Binder substitutions against a Halieaceae oxidoreductase

The target is an SDR family NAD(P)-dependent oxidoreductase from Halieaceae.

Target sequence: MLKDRCDVTSDEDLERVLAVNVVGINAINRTLLPQMPRGSSVLYVGSTLSEKAVAGAFSYVVSKHAQLGMMRATCQDLMGRGIHTALICPGFTDTTMLRQHVGNDESVLADLGAMNSFGRLVAPDEIADLILWAINTRWSTAPCSMAI

Starting minibinder: MLFMDLYRNGRYYELEIDQARENGRIRIRIKVKEYDEDGEEEEDEYEVRSFDELDDLLRRVMQ

Structure prediction before any mutation:
């Protein structure tokens, strides 16, 4: 069972997730965007949880929704600079990070996989393929994509 | 995680930047893939512990 719930999440834990997933992204933008010429791309890797939610992932869901807002704001602020901005929204992906988050609970993993369109966890290679596709089609890339 | 690509000084770079927390401290991993004029790639991976260090690193690597 996922354990990060709205009524027990400490301020400290919420702040730690936001510091990495939100404030950290802001700092990277501030460092790199001034150096990026026309034709460059910035692809944010978010989650289906940028627009959806699951129980027990309160801070993570909040941080991923914030990343969607950051991408949209960044896109507006970069208007006219010829920099492609997009958010890649993978479904639940079979990674060490995910397994650690859910404590390797196989029933939780199966439930998360069932929420994906293909009824299974996404393979990491599928995310890599989506990133390559987004780079190669930068003129037509939508702001948000979901990997299967 | 952030993925970026850009051209600088005739070279094409792909950056993969991932952040994590380890023992309450921020860790930033950066994978830099550089393509030369012949299209051959070279990949290096770095780790820094602050955004000031990230800035210094990127200025050095992409000169």
């Amino acid at each position: 069972m996922l354990k990060d719930r709205c009524d027990v999440t400490s301020d400290e834990d919420l702040e730690r997730v936001l510091a990495v997933n939100v404030v950290g992204i802001n700092a990277i933008n501030r460092t790199l965007l001034p150096q990026m010429p026309r034709g460059s791309s910035v692809l944010y890797v978010g989650s289906t949880l940028s627009e959806k939610a699951v129980a027990g992932a309160f801070s993570y869901v909040v941080s991923k929704h914030a990343q969607l807002g950051m991408m949209r704001a960044t896109c507006q602020d970069l208007m006219g600079r010829g920099i492609h901005t997009a958010l890649i929204c993978p479904g639940f992906t079979d990674t060490t990070m995910l397994r650690q988050h859910v404590g390797n609970d196989e029933s939780v993993l199966a439930d998360l996989g069932a929420m994906n369109s293909f009824g299974r966890l996404v393979a990491p290679d599928e995310i890599a393929d989506l990133i390559l596709w987004a780079i190669n089609t930068r003129w037509s890339t939508a702001p948000c994509s979901m990997a299967i | 995680m952030l993925f970026m690509d850009l051209y600088r000084n005739g070279r094409y770079y792909e950056l993969e930047i991932d952040q994590a927390r380890e023992n309450g401290r921020i860790r930033i991993r950066i994978k830099v893939k550089e393509y030369d004029e012949d299209g051959e790639e070279e990949e290096d991976e770095y780790e820094v512990r602050s955004f000031d260090e990230l800035d210094d690193l990127l200025r050095r690597v992409m000169q």

All structures and binding effects described here come from computation, and none has been measured.

1. If E40Y+V61I is introduced into the starting binder, what happens to binding? Predicted binding decreases. Neither the binder's Glu40, on its fourth strand, nor its helical Val61 has a steady contact with the target, and the variant cannot be placed with confidence. The contacts do not explain the loss. The starting design remains the current lead.

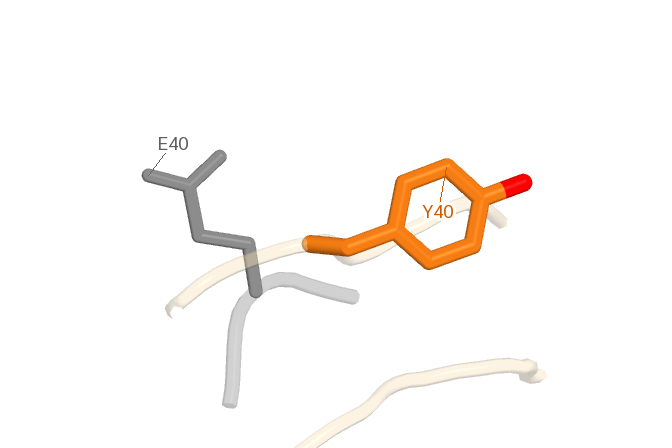
E40Y is overlaid on the earlier design's pose, with the old side chain gray, the new one orange and no target residue (blue in the close-ups) near enough to draw. Each close-up shows one of several predicted models, with close polar atoms joined by dashes; the description keeps to bonds found in a majority of the models.

2. Is Y7I+E22D expected to raise or lower affinity? It is expected to raise it. On the binder's first strand, Tyr7 grazes the target's Pro37 and Ser40, while Ile7 grazes only Pro37. Binder position 22 makes no steady contact either way, and the binder's Arg21 stops packing against the target's Arg16. Separating two positive charges might help, but the cause is unclear. This variant becomes the current lead.

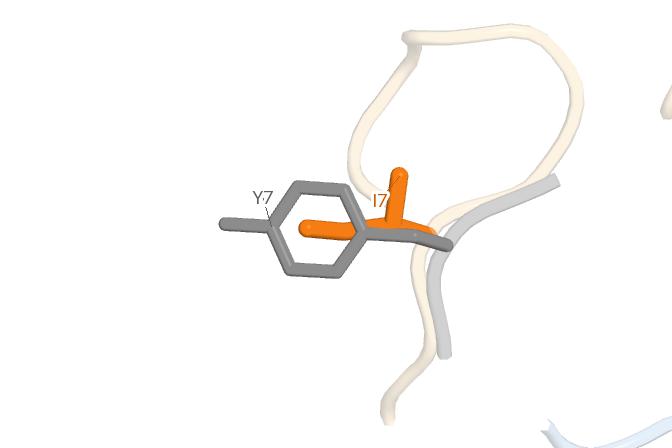
Y7I is shown with no target residue close enough to draw.

3. Is the Q19F+L54T variant likely to keep, gain or lose binding? It is likely to keep about the same binding. On the binder's second strand, Gln19 hydrogen-bonds to the backbone of the target's Val20 and rests against Gly24. Phe19 trades that bond for wider packing on the target's Val20, Gly24, Ile25 and Ile28. In the binder's helix, Thr54 packs on the target's Ile28, which Leu54 only brushes, while Phe51 loses that contact. Gains and losses may cancel, and neither substitution is kept.

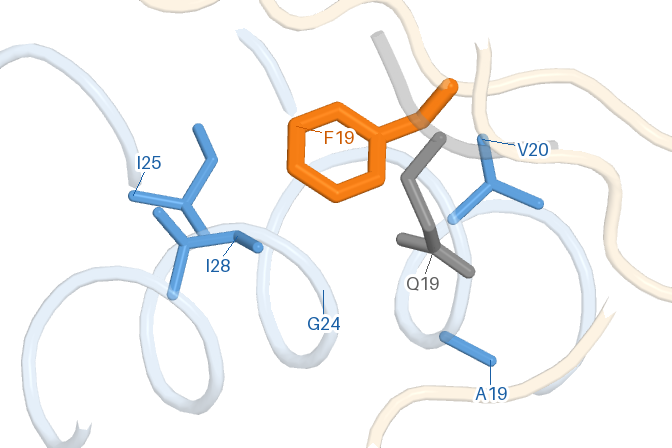
Q19F is shown beside the target's Ala19, Val20, Gly24, Ile25 and Ile28.

4. What happens to binding with D5S+R8K+Q19H? Binding is predicted to decrease, and no reliable pose emerges. All three replaced binder residues make polar contacts: Asp5 hydrogen-bonds to the target's Ser41 and forms a salt bridge with its Arg138, Arg8 bonds to its Gln35, and Gln19 to its Val20 backbone. Serine has no charge to sustain the salt bridge, a plausible cost that cannot be separated from the other two changes. The current lead stays.

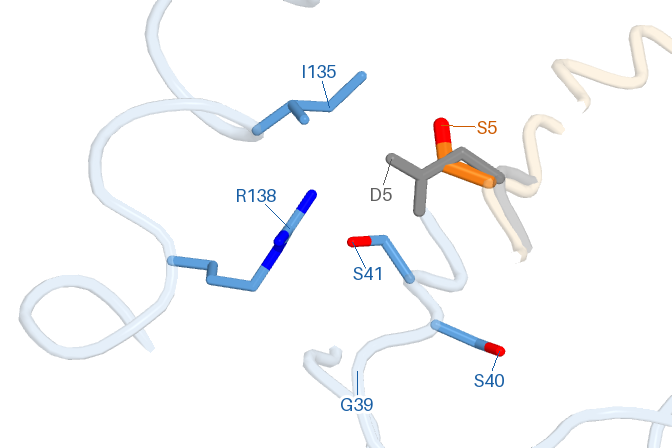
D5S is overlaid on the earlier pose near the target's Ser40, Ser41, Ile135 and Arg138.

5. Should E14I+L58I enhance or reduce affinity? It is expected to enhance it. The binder's Glu14, on the second strand, has no steady contact, whereas Ile14 packs against the target's Ile135. In the binder's helix, Ile58 meets the target's Leu32 as Leu58 does. The binder's Ile17 also gains Leu32, and its Phe3 trades the target's Ile135 for Val45. Covering more nonpolar surface probably helps, though neither substitution is tested alone. Both enter the current lead.

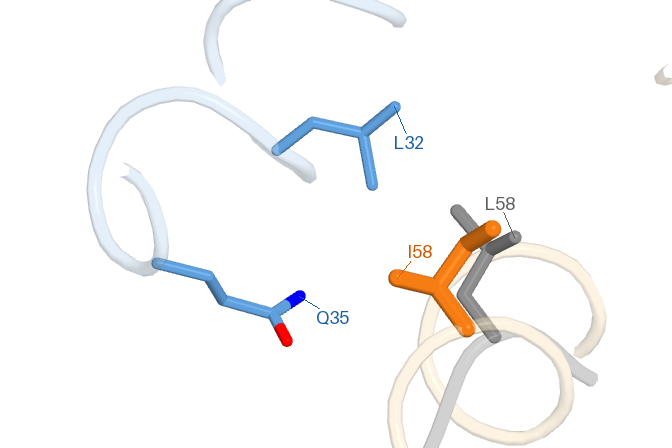
L58I is shown with the target's Leu32 and Gln35.

6. Would N9Y+I58F keep, gain or lose binding? It is likely to lose a great deal, and its placement is uncertain. The binder's Asn9 lies in a loop without steady contact, but its Ile58 sits against the target's Leu32. That spot accepts leucine and isoleucine, so a rigid aromatic ring may be too bulky, although Tyr9 could also be responsible. Neither is carried forward.

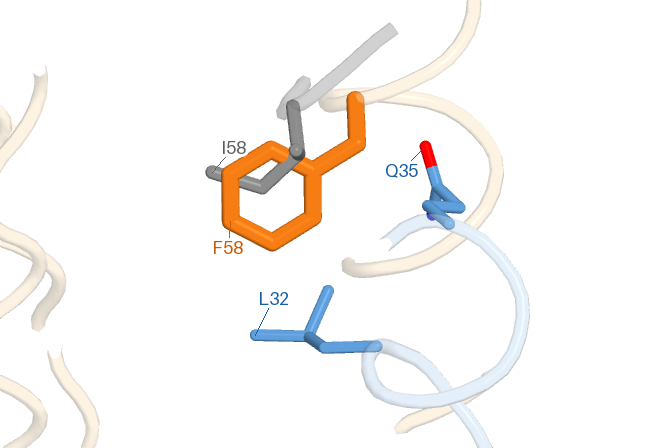
I58F is overlaid on the earlier pose beside the target's Leu32 and Gln35.

7. How does binding respond to M4F+L54E? Predicted binding falls sharply, leaving no dependable pose. The binder's flexible Met4 fits among the target's Leu32, Met36 and Val42, and its Leu54 lies against the target's Thr31 and Leu32. Phenylalanine may fit the first space poorly, while glutamate would bring a charge to a largely nonpolar surface. The current lead is unchanged.

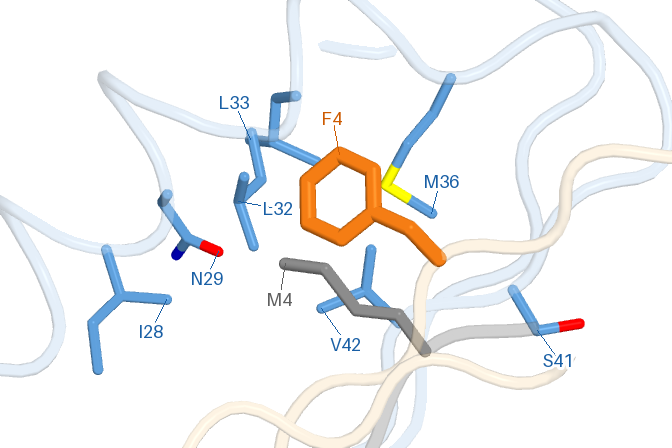
M4F is overlaid on the earlier pose among target residues including Leu32, Met36 and Val42.

8. Is F3Y+Q19R expected to enhance or reduce affinity? A large reduction is expected. The binder's Tyr3 keeps Phe3's backbone bond to the target's Leu43 and its packing on Val45 and Ile131, and also packs on Leu43. The binder's Arg19 bonds to the target's Val20 backbone and packs on Gly24 and Ile28, all of which Gln19 only skims in this lead. The contacts alone do not explain the drop, though a hydroxyl or a charge beside nonpolar residues may be costly. The variant is set aside.

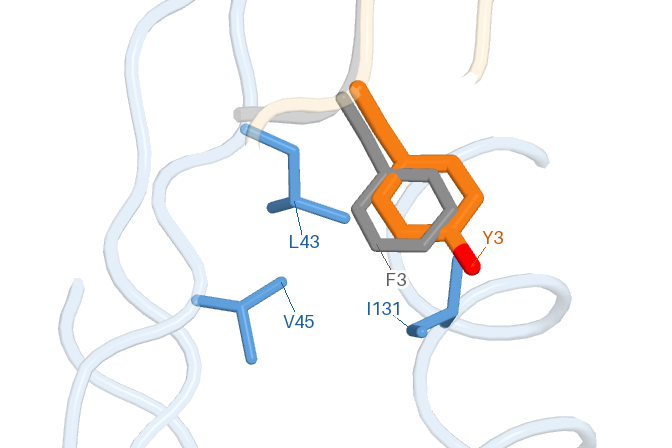
F3Y is shown against the target's Leu43, Val45 and Ile131.

9. Is binding likely to be kept, gained or lost with L6Q+Q19V? Much of it is likely to be lost. The binder's Gln6 still lies against the target's Pro37, but is more polar than Leu6. Its Val19 packs on the target's Gly24 and Ile28, with no side-chain group for hydrogen bonding. Elsewhere, the binder's Ile17 and Arg59 lose the target's Leu32 and Gln35, respectively. Weaker nonpolar packing may contribute, and the current lead stands.

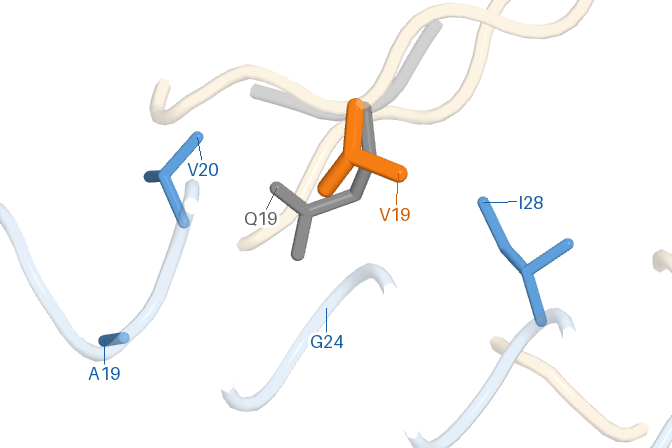
Q19V is shown near the target's Ala19, Val20, Gly24 and Ile28.

10. If F3Y+L6W is introduced, what happens to binding? It is predicted to decrease steeply. The pose shifts: the binder's Tyr3 packs on the target's Leu43 and Ile135 instead of Val45 and Ile131, and its Trp6 lies on Leu32 and Met36 instead of Pro37. Some contacts appear, but the binder's Leu2 loses the target's Ile25 and its Ile17 loses Leu32. The larger side chains may push the first strand out of its preferred seat. Neither is kept.

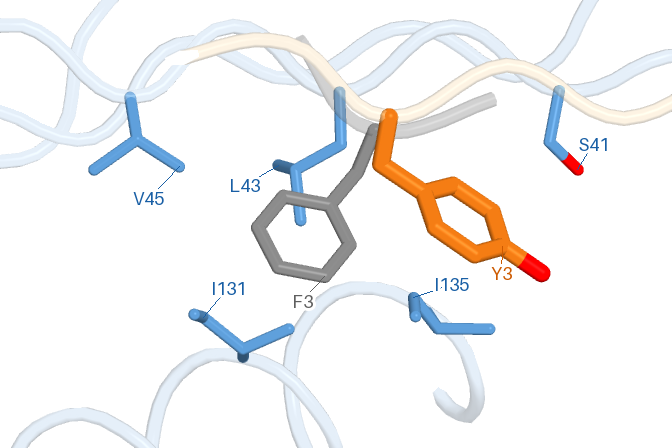
F3Y is shown with the target's Ser41, Leu43, Val45, Ile131 and Ile135.

11. Is M1I+L54W expected to raise or lower affinity? It is expected to lower it greatly, and the pose becomes unreliable. The binder's Met1 packs on the target's Val45 and pairs with its backbone, which a residue branched near the backbone might disturb. Tryptophan may also overfill the space that the binder's Leu54 occupies by the target's Thr31 and Leu32. The current lead remains.

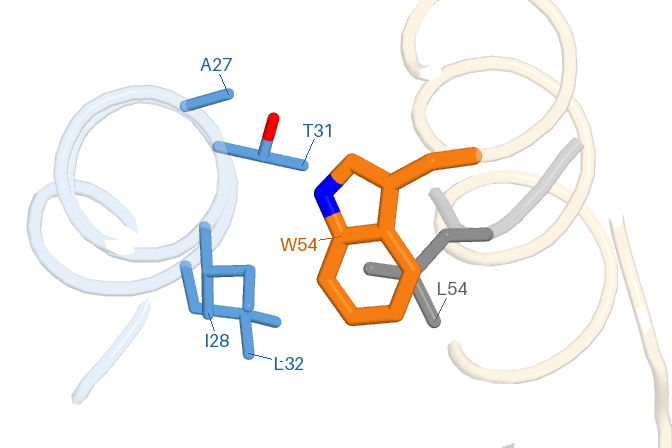
L54W is overlaid on the earlier pose beside the target's Ala27, Ile28, Thr31 and Leu32.

12. Will F3H+M4I keep, gain or lose binding? It is likely to lose heavily, with no trustworthy placement. Histidine puts a polar ring where the binder's Phe3 meets the target's Val45 and Ile131. Isoleucine is shorter and more branched than the binder's Met4 and, like phenylalanine, may not match the space among the target's Leu32, Met36 and Val42. Both are dropped.

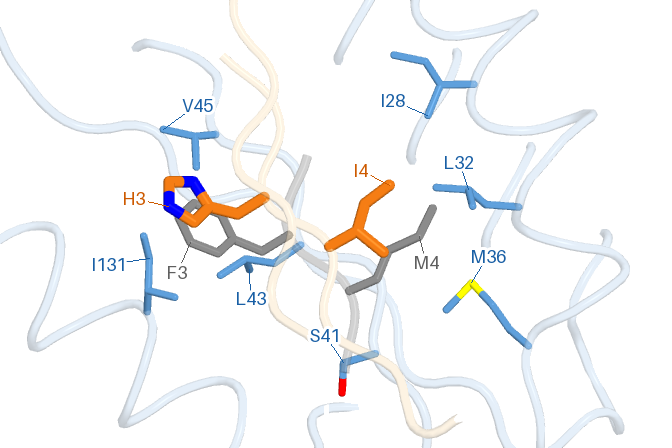
F3H and M4I are overlaid on the earlier pose near the target's Leu32, Met36, Leu43, Val45 and Ile131.

13. What does Q19N+A20S+D55N do to binding? Predicted binding increases. The binder's Asn19 hydrogen-bonds to the target's Val20 backbone and packs on Gly24 and Ile28, where Gln19 makes only glancing contact. Its Ser20 just reaches Val20, and its Asn55 retains Asp55's packing on the target's Thr31 and bond to Gln35. A short, neutral amide may suit position 19, but Arg19 makes the same contacts in a poorly scoring variant, so the credit stays shared. All three join the current lead.

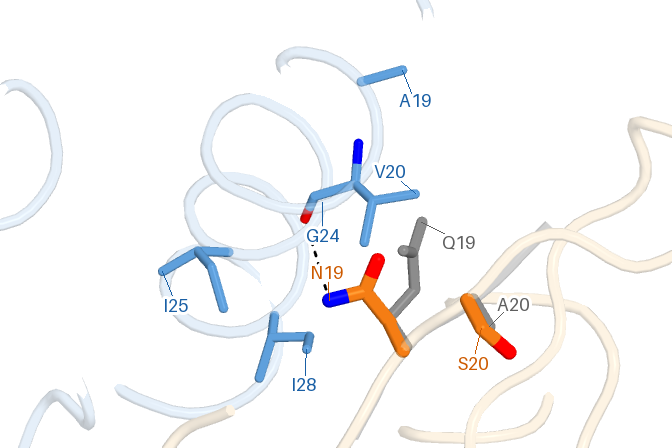
Q19N and A20S are shown with the target's Ala19, Val20, Gly24, Ile25 and Ile28.

14. Should L2A+R21L enhance or reduce affinity? It is expected to reduce it substantially. The binder's Leu2 spans the target's Ile25, Ile28 and Tyr44, whereas Ala2 reaches only Tyr44. Its Leu21 packs on the target's Arg16 and Val20 but gives up Arg21's bond to the Ala19 backbone. The binder's Asn19 and Leu54 also lose Ile28, suggesting a loosened hydrophobic cluster. The current lead holds.

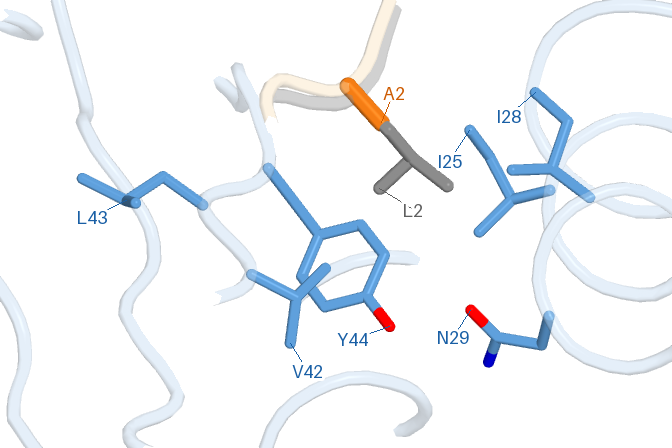
L2A is shown among target residues including Ile25, Ile28 and Tyr44.

15. Is F3Y+Y12Q+L54D likely to keep, gain or lose binding? A large loss is likely, and the binder cannot be positioned confidently. Its Tyr12 only brushes the target's Ile135 and Arg138, but its Leu54 packs on Ile28, Thr31 and Leu32, a poor setting for aspartate's charge. Tyr3 again brings a hydroxyl to a nonpolar site, and each variant containing it so far fares badly, always alongside other changes. None is adopted.

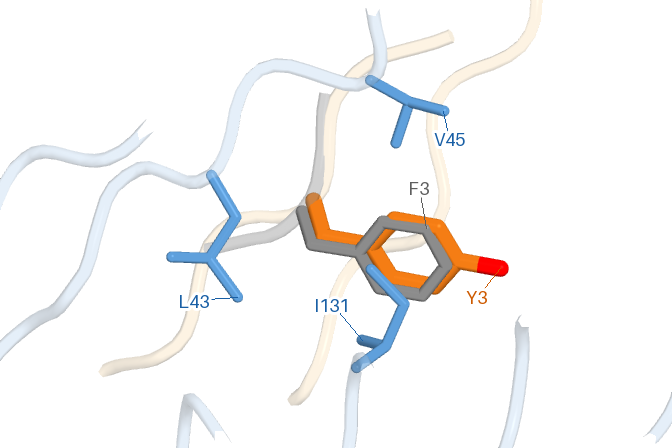
F3Y is shown beside the target's Leu43, Val45 and Ile131.

16. With F3I+R8A, what happens to binding? It is predicted to decrease. The binder's Ile3 preserves Phe3's backbone bond to the target's Leu43 and its packing on Val45 and Ile131, while Ala8 gives up Arg8's faint touch on the target's Gln35. The drop is milder than in variants with tyrosine or histidine at position 3, hinting that a wholly nonpolar side chain suits it better. The current lead keeps Phe3 and Arg8.

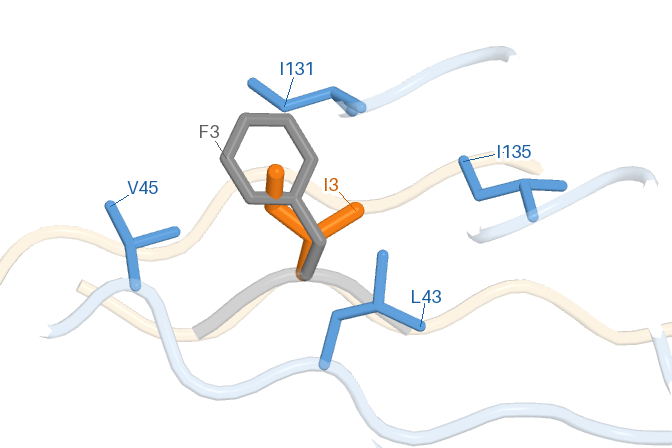
F3I is shown with the target's Leu43, Val45, Ile131 and Ile135.

17. Is D5M+F51S+N55E expected to enhance or reduce affinity? It is expected to reduce it greatly. The binder's Met5 keeps the backbone pairing with the target's Ser41 but loses Asp5's other bonds to it and the salt bridge to Arg138. In the binder's helix, Ser51 gives up Phe51's packing on the target's Ala27 and Ile28, and Glu55 lacks Asn55's bond to Gln35. These losses probably add up, and the variant is discarded.

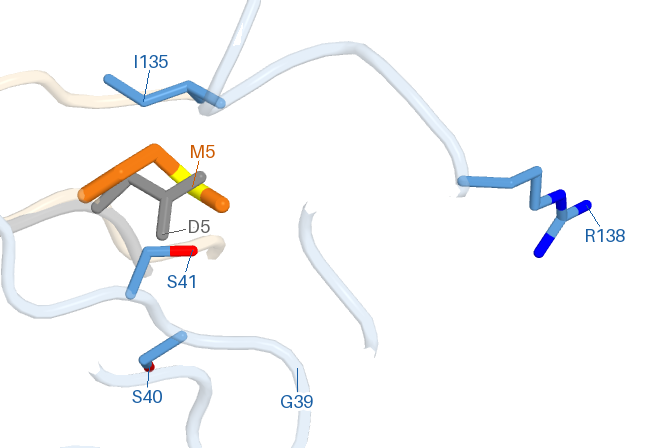
D5M is shown near the target's Ser40, Ser41, Ile135 and Arg138.

18. Would R8D+F51Y+R59E keep, gain or lose binding? It is likely to lose much of it. The binder's Tyr51 packs on the target's Ala27 and Ile28 as Phe51 does, and both replaced arginines only graze the target's Gln35. However, the binder's Leu2, Asn19 and Leu54 lose the target's Ile25, Gly24 and Ile28, respectively. The added hydroxyl or the two charge reversals may unsettle the fit. The current lead is retained.

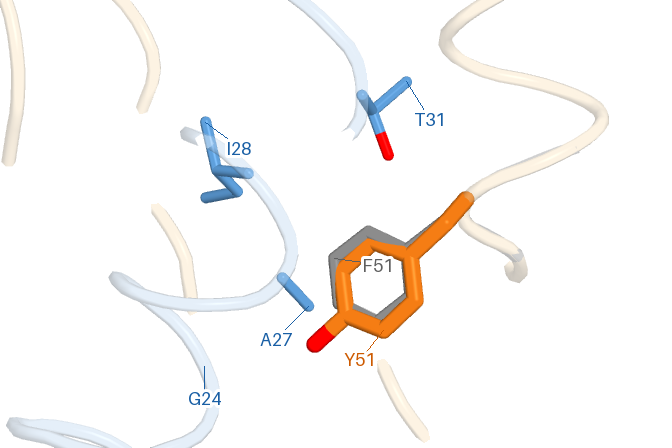
F51Y is shown with the target's Gly24, Ala27, Ile28 and Thr31.

19. How does binding respond to L2M+D5G? Predicted binding drops sharply. The binder's Met2 keeps the target's Ile28 and Tyr44 but misses Ile25. Its Gly5 retains only the backbone pairing with the target's Ser41, losing the salt bridge to Arg138. The binder's Ile14 gains the target's Ile131 and Leu132, but its Met1 detaches from Val45 and its Leu6 from Pro37. Flexible glycine may loosen the strand. Neither substitution is kept.

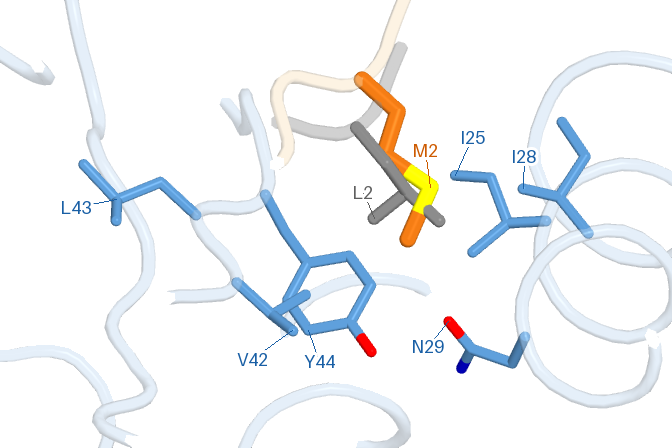
L2M is shown among target residues including Ile25, Ile28 and Tyr44.

The best design overall is variant 13, which carries Y7I+E14I+Q19N+A20S+E22D+D55N+L58I. It has a confidently modelled interface and is predicted to bind far better than the starting design.

Final sequence: MLFMDLIRNGRYYILEIDNSRDNGRIRIRIKVKEYDEDGEEEEDEYEVRSFDELNDLIRRVMQ

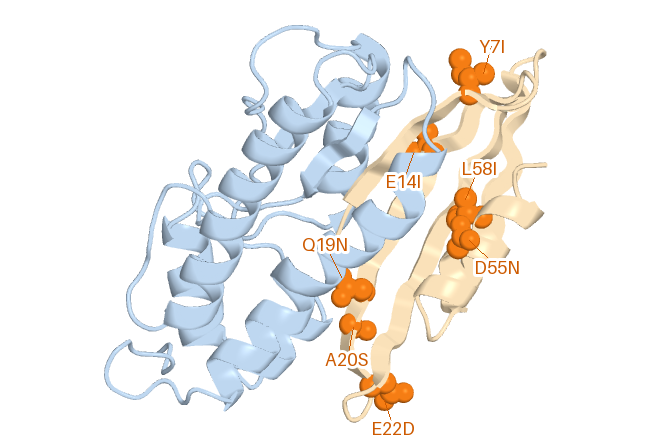
The final complex is shown with the target pale blue, the binder pale orange and side chains that differ from the start as orange spheres.

What does this target want from a binder? The predictions favor an edge strand whose positions 1, 3 and 5 pair with the backbone of the target's Val45, Leu43 and Ser41. Along that strand they favor Met1, Leu2 against the target's Ile25, Ile28 and Tyr44, Phe3 against Val45 and Ile131, flexible Met4 among Leu32, Met36 and Val42, and Leu6 against Pro37. The binder's Asp5 supplies the salt bridge to the target's Arg138, and every variant replacing it has weaker predicted binding.

They also favor nonpolar cover for the target's helix from Ala27 to Leu32, provided by the binder's Ile17, Phe51, Leu54 and Ile58, with its Ile14 covering the target's Ile135. At the margins, the binder's Asn19, Arg21 and Asn55 offer hydrogen bonds to the target's Val20 backbone, Ala19 backbone and Gln35.

The predictions disfavor polar rings at binder position 3, replacing Leu2, Met4 or Phe51, charge or great bulk at position 54, and an aromatic ring at position 58. Because every variant combines substitutions, these preferences are inferred from patterns and do not establish the effect of any single residue.